User: The target is the NTP pyrophosphohydrolase MazG-like domain-containing protein from Micrococcaceae.

Target sequence: MNPDDEKVTAALERARGIVRLLRSECGWTSALTPQKLTPFLIEEAHEVHDAVASGAPDADLVSELGDVLFQILLHAELGRERGAFDLDDIADALSEKLLRRNTHLFNADGSMRSDPQRSVEAAEAAWAEAKRKEKSARS

Starting minibinder: GVDFARMSEDELVALIHSLVEQFRQAKAPHGATERMKEYRREFRSLAFQLVFAFSQGDAERALRLYNQIRALIREVAAQ

The two are predicted to dock like this:
């Protein structure tokens, strides 16, 4: 594992652990629902937009993105507490979607193709095929 | 008047959503100054406390927090 990957993994695990402790040790766990959280997530999305639009310092943008991450971690902990899903499920859902929609770069198992097709035309063909497959699965 | 003792959870969520939008509109003309960042931190803290007070059935505290949020929004709008 490359050292930068280990550092990111440790930082994310630390953040998840802190949020988990907040849920278990702060008096919020019995009161908090996904519905009560969603207005705050919307507010954080606007703060990210405002930071970018105003040309705010990078530290401000990092802070606002961290607040968005906090909301995702809170939803993950709520799901985990009721046995419905956790952060791993959220990340896996994103990863599966990205792999399915980018077969010009990736094998189905997540590995890079031995012959990745980096052109715009290859990407568009892969996206069009993914769209067709997703439509077929819905019918 | 807002009657938190009789309010449903769905009504609370709608109220919080409305307060978030009102704060955003009041803040928008003023940009991302340090003063506006301070107001946002205060707004978020009060809104979380309102959600918590409601969830504990503390209607009197919820009403006080709601009035504090409204006063904050008026102060921001007056900047």
């Amino acid at each position: 594992m490359n050292p930068d990957d280990e550092k990111v993994t440790a930082a994310l695990e630390r953040a998840r652990g802190i949020v988990r402790l907040l849920r278990s040790e702060c008096g919020w766990t019995s009161a908090l629902t996904p519905q009560k959280l969603t207005p705050f997530l919307i507010e954080e999305a606007h703060e990210v937009h405002d930071a970018v639009a105003s040309g705010a310092p990078d530290a401000d943008l990092v802070s606002e993105l961290g607040d968005v991450l906090f909301q995702i971690l809170l939803h993950a902990e709520l799901g985990r507490e009721r046995g419905a899903f956790d952060l791993d499920d959220i990340a896996d859902a994103l990863s599966e979607k990205l792999l399915r929609r980018n077969t010009h770069l990736f094998n189905a198992d997540g590995s890079m193709r031995s012959d990745p097709q980096r052109s715009v035309e290859a990407a568009e063909a892969a996206w069009a095929e993914a769209k067709r497959k997703e439509k077929s699965a819905r019918s | 008047g807002v009657d938190f003792a009789r309010m449903s959870e769905d009504e609370l969520v709608a109220l919080i959503h409305s307060l978030v939008e009102q704060f955003r509109q009041a803040k928008a003309p003023h940009g991302a100054t340090e003063r506006m960042k301070e107001y946002r931190r205060e707004f978020r803290s009060l809104a979380f406390q309102l959600v918590f007070a409601f969830s504990q059935g503390d209607a009197e505290r919820a009403l006080r927090l709601y009035n504090q949020i409204r006063a904050l929004i008026r102060e921001v709008a007056a900047q």

All structures here are computer models, and the effects on binding are predicted from them, not measured.

What does D10→G + K37→Y do to the binder?

Model: Binder D10 has no lasting contact with the target, while K37 forms a salt bridge with target D60. The mutant scores below the starting design, which remains the parent. It cannot be placed reliably on the target, but the lost charge pair and a flexible glycine in helix 1 are both plausible costs.

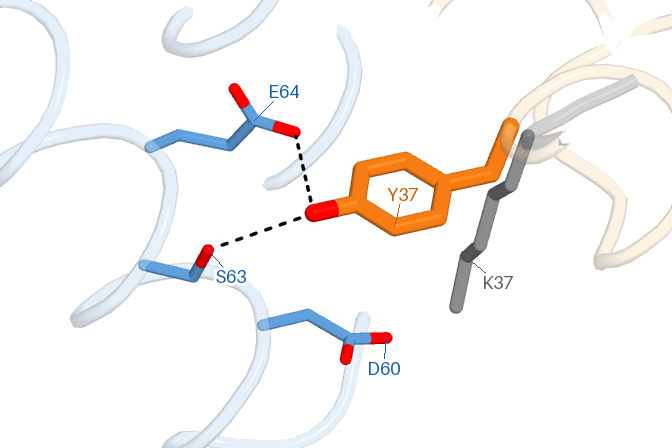
K37→Y near target D60 and E64, with the old side chain gray, the new one orange and target residues blue. Throughout, dashed lines are the polar contacts of just the one model drawn; some don't hold up in repeat predictions, and the text doesn't count them.

User: What about V13→S + S55→F?

Model: Binder V13 rests against target Q35 and K36, and S55 hydrogen-bonds to that same lysine. This is expected to be a weaker binder, so the parent stays. Its binding position is uncertain, though both mutations may disturb the fit around target K36.

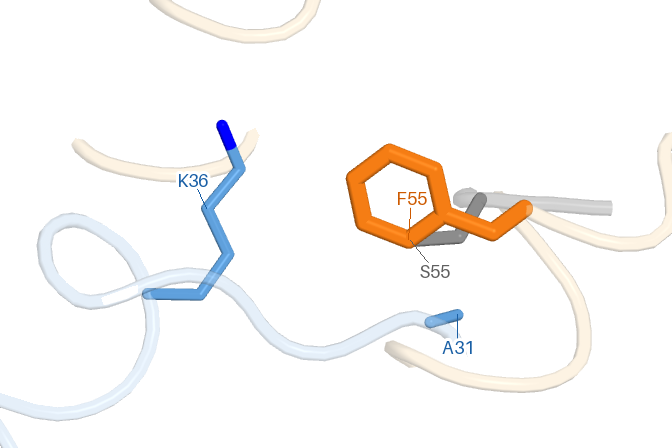
S55→F beside target A31 and K36.

User: And H17→M + F48→Y?

Model: Binder H17 lies against target P39, and F48, in helix 2, against target W28 and F40. The mutant scores above the parent and replaces it. M17 touches target P39 and I42. Y48 keeps the aromatic contacts, adds target L32 and hydrogen-bonds to Q71. Tyrosine seems suited to a hydrophobic patch with a polar edge, although either mutation could account for the gain.

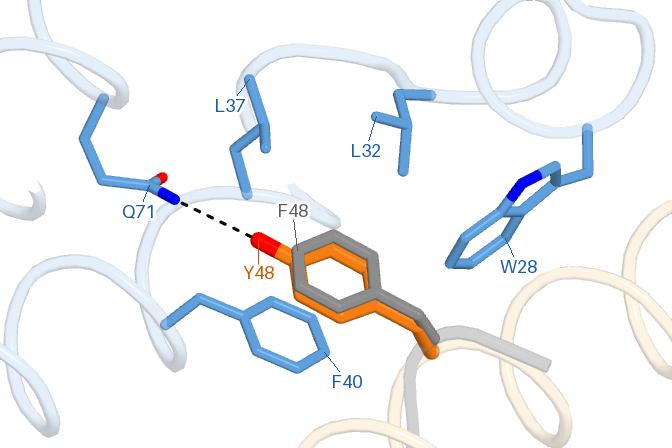
F48→Y among target W28, L32, F40 and Q71.

User: How does E9→D + A32→Y fare?

Model: Binder E9 hydrogen-bonds to target T33 and leans on K36, while the loop residue A32 only grazes target S54. A stronger binder is expected, and it becomes the parent. D9 forms a salt bridge with target K36. Y32 spreads across target D50, A51, A56 and D60 and hydrogen-bonds to E64. The ring probably covers surface that alanine cannot reach, and the new charge pair may help too.

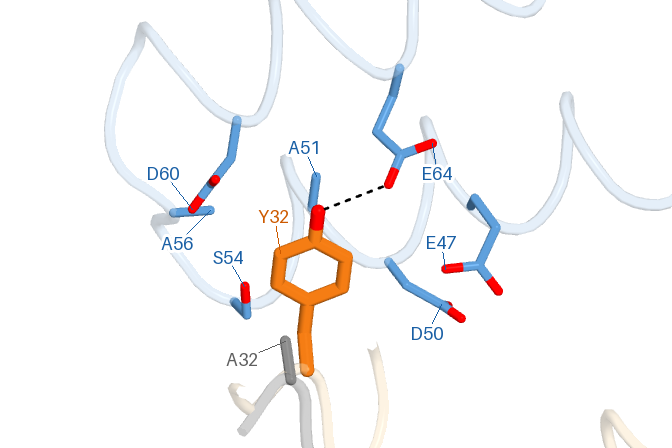
A32→Y with target D50, A51, A56, D60 and E64.

User: What happens with R40→V + S45→D + V51→K?

Model: Binder R40 forms salt bridges with target E43, E44, E64 and D67. S45 has no regular partner, and V51 sits against target K36 and F40. The mutant scores far below the parent and has no dependable modelled placement. It may suffer from making helix 2 more negative near an acidic patch, or from putting a lysine beside target K36.

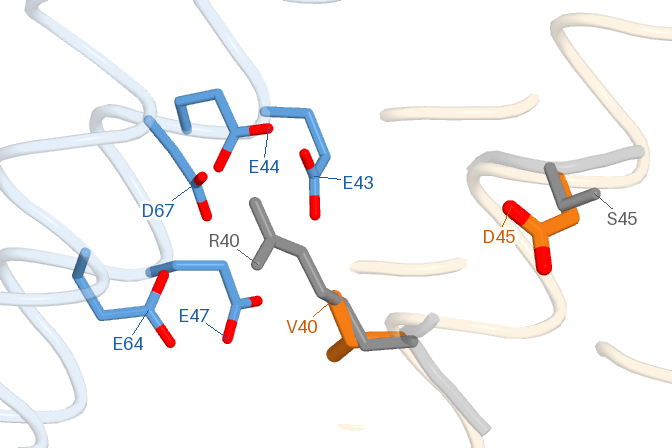
R40→V + S45→D with target E43, E44, E64 and D67.

User: And M17→H + R40→S + R44→K?

Model: Binder M17 touches target P39 and I42, R40 engages that acidic patch, and R44 pairs with target E44 and D67. This combination scores above the parent and is carried forward. The restored H17 hydrogen-bonds to target T38. S40 only brushes the target, while K44 pairs with target E44, E47 and D67, and binder K27 switches from target E47 to E43. R40 is therefore dispensable in this setting, perhaps because the lysines take over some of its partners.

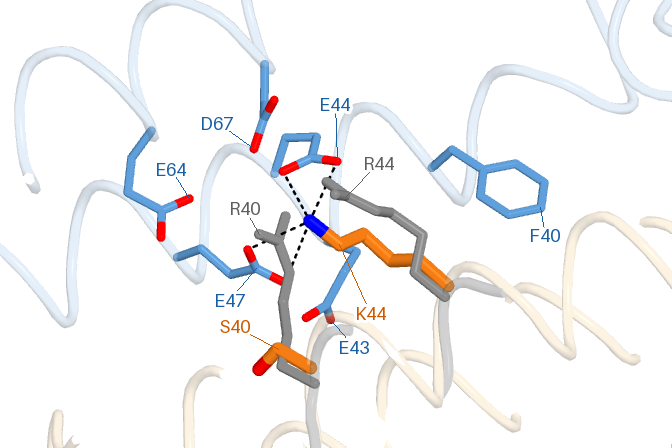
R44→K + R40→S facing target E43, E44, E47 and D67.

User: What does I16→L + H17→Y do?

Model: Binder I16 contacts target P39 and F40, and H17 contacts target T38 and P39. The mutant scores about level with the parent, which is kept. L16 loses target F40, while Y17 preserves the hydrogen bond to target T38. Added packing elsewhere on helix 1 may offset the loss.

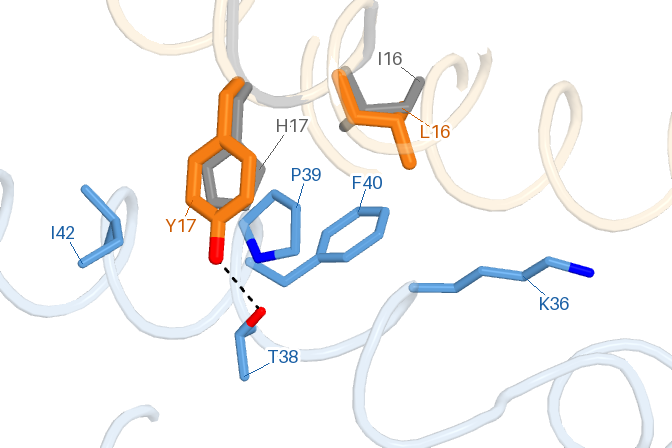
H17→Y + I16→L near target T38, P39 and F40.

User: How about F23→A + Y48→W + F54→H?

Model: Binder F23 lies against target E43, Y48 fills the patch by target W28 and Q71, and F54 skims target K36. The result is expected to be a weaker binder. A23 and H54 make no consistent contact. W48 reaches target L37 but lacks the hydrogen bond to Q71, and binder K27 loses its bridge to target D50. Together these losses seem to outweigh any benefit of the larger ring.

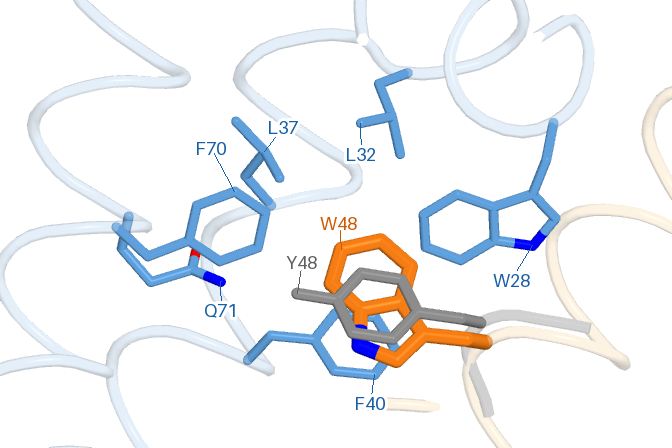
Y48→W among target W28, L37, F40 and Q71.

User: And F43→A + A47→D + Y48→F?

Model: Binder F43 touches target E43, A47 sits against target F40, and Y48 offers its hydroxyl to target Q71. This mutant scores far below the parent. A43 drops out of contact, D47 puts a charge against the target's F40 ring, and F48 keeps its packing without the hydrogen bond. Shielding a carboxylate from water is probably costly, but all three mutations could contribute.

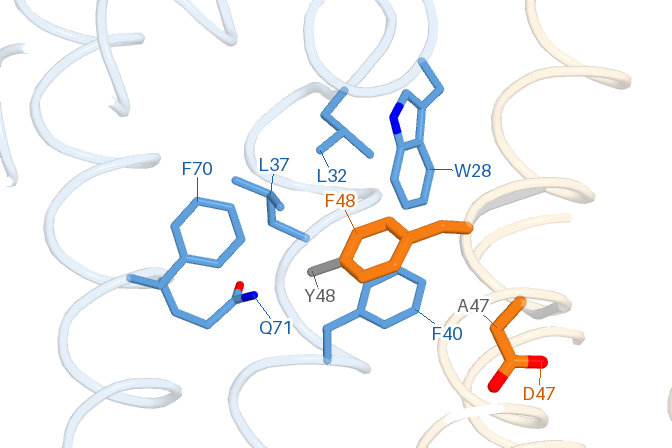
Y48→F + A47→D with target W28, F40 and Q71.

User: What comes of K27→E + S55→P?

Model: Binder K27 forms salt bridges with target E43 and D50, while S55 lightly touches target A31 and K36. A much weaker binder is expected. E27 faces those same acids, likely turning attraction into repulsion. P55 makes little contact and may also distort helix 2.

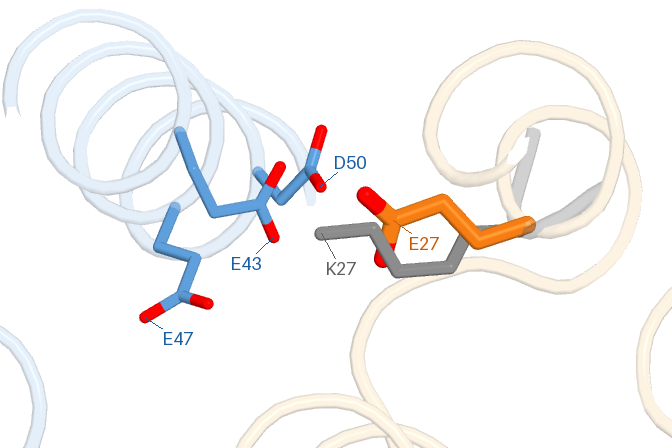
K27→E opposite target E43, E47 and D50.

User: What about Y32→E + S45→L + V51→M?

Model: Binder Y32 covers the target surface around D50, A56 and E64, S45 has no stable contact, and V51 meets target K36 and F40. The mutant scores far below the parent. E32 touches target S54 and brings a like charge close to D50, while M51 trades target F40 for L32. Lost ring packing and charge repulsion are likely causes, though methionine may share the blame.

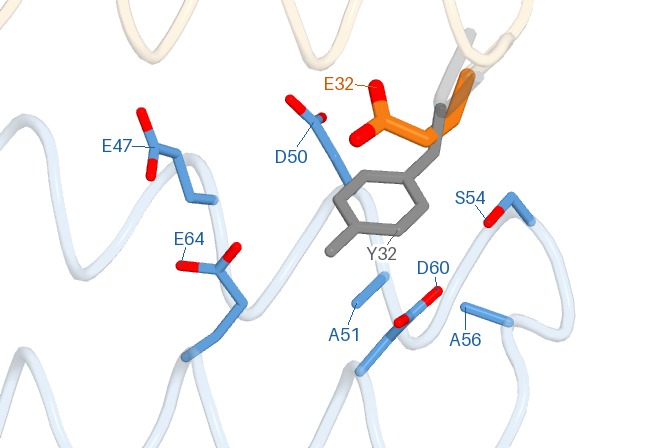
Y32→E near target D50, S54 and E64.

User: And D9→E + H17→Y?

Model: Binder D9 pairs with target K36, and H17 hydrogen-bonds to target T38 while touching P39. This one scores below the parent. Those interactions all survive, and Y17 adds target I42, so the contacts do not explain the drop.

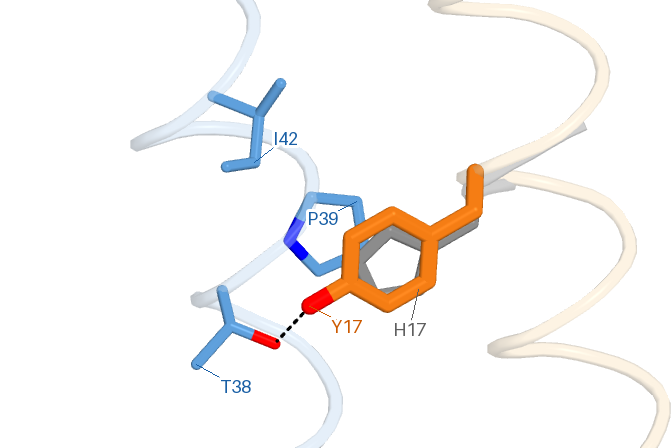
H17→Y beside target T38, P39 and I42.

User: How does Y32→S + Q49→V do?

Model: Binder Y32 has its broad footprint and hydrogen bond to target E64, whereas Q49 does not reliably reach the target. The mutant is expected to be a far weaker binder. S32 retains only target D50, and V49 gains no partner. Serine has a hydroxyl too, but is presumably too short to stand in for tyrosine.

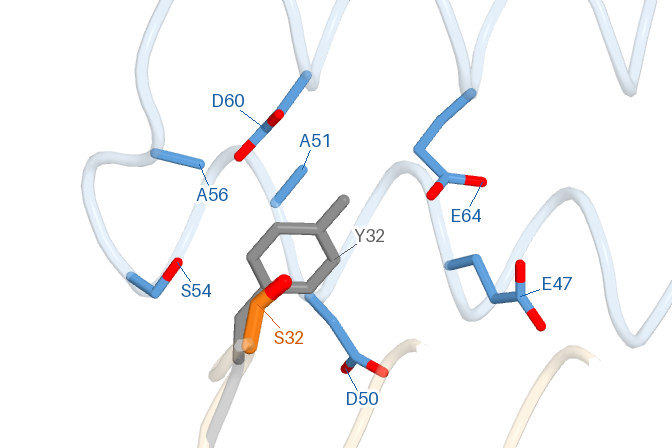
Y32→S with target D50, A56 and E64.

User: What of R24→A + Y32→V?

Model: Binder R24 leans on target H46, and Y32 spans the patch between target D50 and E64. The pair scores below the parent. A24 still touches target H46, but V32 reaches only target D50 and S54, which suggests that the loop's smaller footprint is a cost.

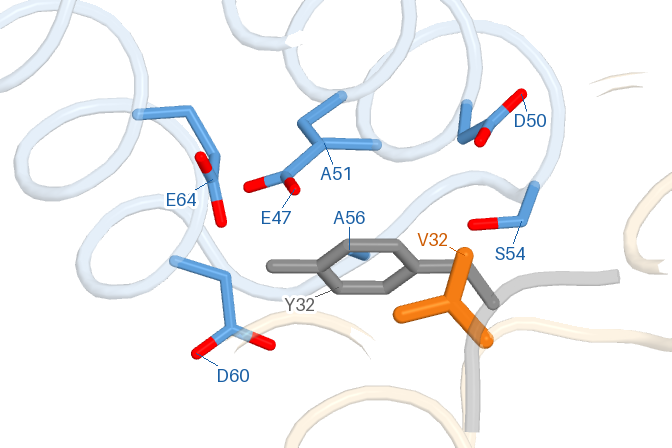
Y32→V near target D50, S54 and E64.

User: And Y32→L + S45→A + V76→M?

Model: Of these binder residues, only Y32 consistently meets the target, at the same patch, while S45 in helix 2 and V76 in helix 3 do not. The mutant scores far below the parent. L32 touches just target A51 and S54, and the other new side chains stay out of contact. Hydrophobic bulk alone seems a poor substitute for a flat ring with a hydroxyl, although effects on the binder's fold cannot be excluded.

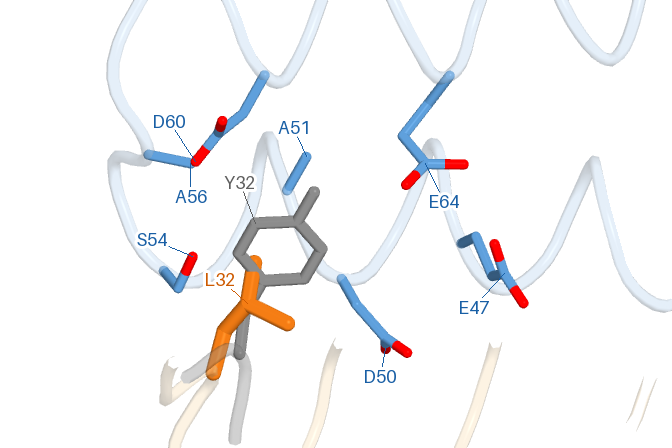
Y32→L with target A51, S54 and E64.

User: What does D9→E + L12→F + R70→M give?

Model: Binder D9 pairs with target K36, L12 just brushes that lysine, and R70 in helix 3 has no lasting target partner. It is expected to be a weaker binder. E9 keeps the salt bridge, F12 rests against target K36, and M70 stays uninvolved. However, binder H17 loses its hold on target T38, so helix 1 may sit a little differently.

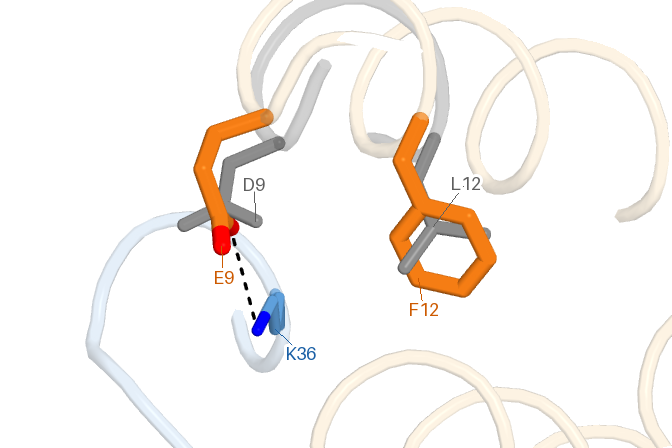
D9→E + L12→F around target K36.

User: Which design comes out best overall?

Model: The best is the parent established by M17→H + R40→S + R44→K. It differs from the start by E9→D + A32→Y + R40→S + R44→K + F48→Y, has a confidently modelled interface, and is expected to be a far stronger binder.

Its sequence: GVDFARMSDDELVALIHSLVEQFRQAKAPHGYTERMKEYSREFKSLAYQLVFAFSQGDAERALRLYNQIRALIREVAAQ

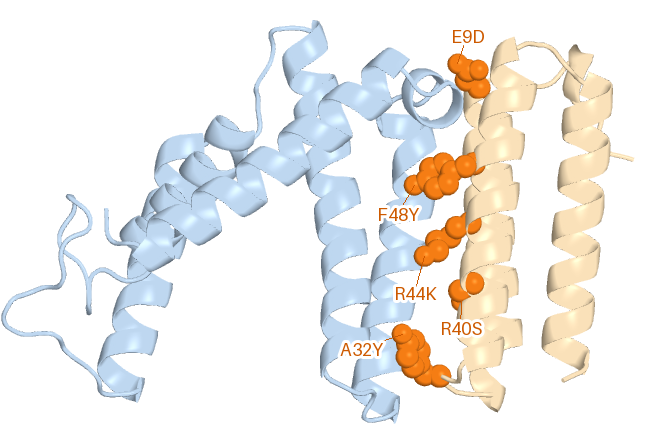
The whole final complex, with the target pale blue, the binder pale orange and side chains that differ from the start as orange spheres.

User: What does this target want from a binder?

Model: The predictions favor tyrosine at binder positions 32 and 48, combining ring packing with hydrogen bonds to target E64 and Q71 respectively. Mutations always come in groups here, so each preference is an inference. Position 32 has the most support, since every mutant that replaces its tyrosine scores lower.

They also favor complementary charges: binder K27 and K44 against the target's acidic face of E43, E44, E47, D50 and D67, binder K37 near target D60, and binder D9 beside target K36. Position 40 can be small, at least alongside K44.

Around target K36, P39 and F40, the favored design uses nonpolar V13, I16, V20, A47 and V51, with H17 hydrogen-bonding to target T38. Binder F23 and F43 lie against target E43, and F52 against target W28.

The predictions argue against acids at binder positions 27, 32 and 47, lysine at 51, proline at 55, and giving up either interface tyrosine.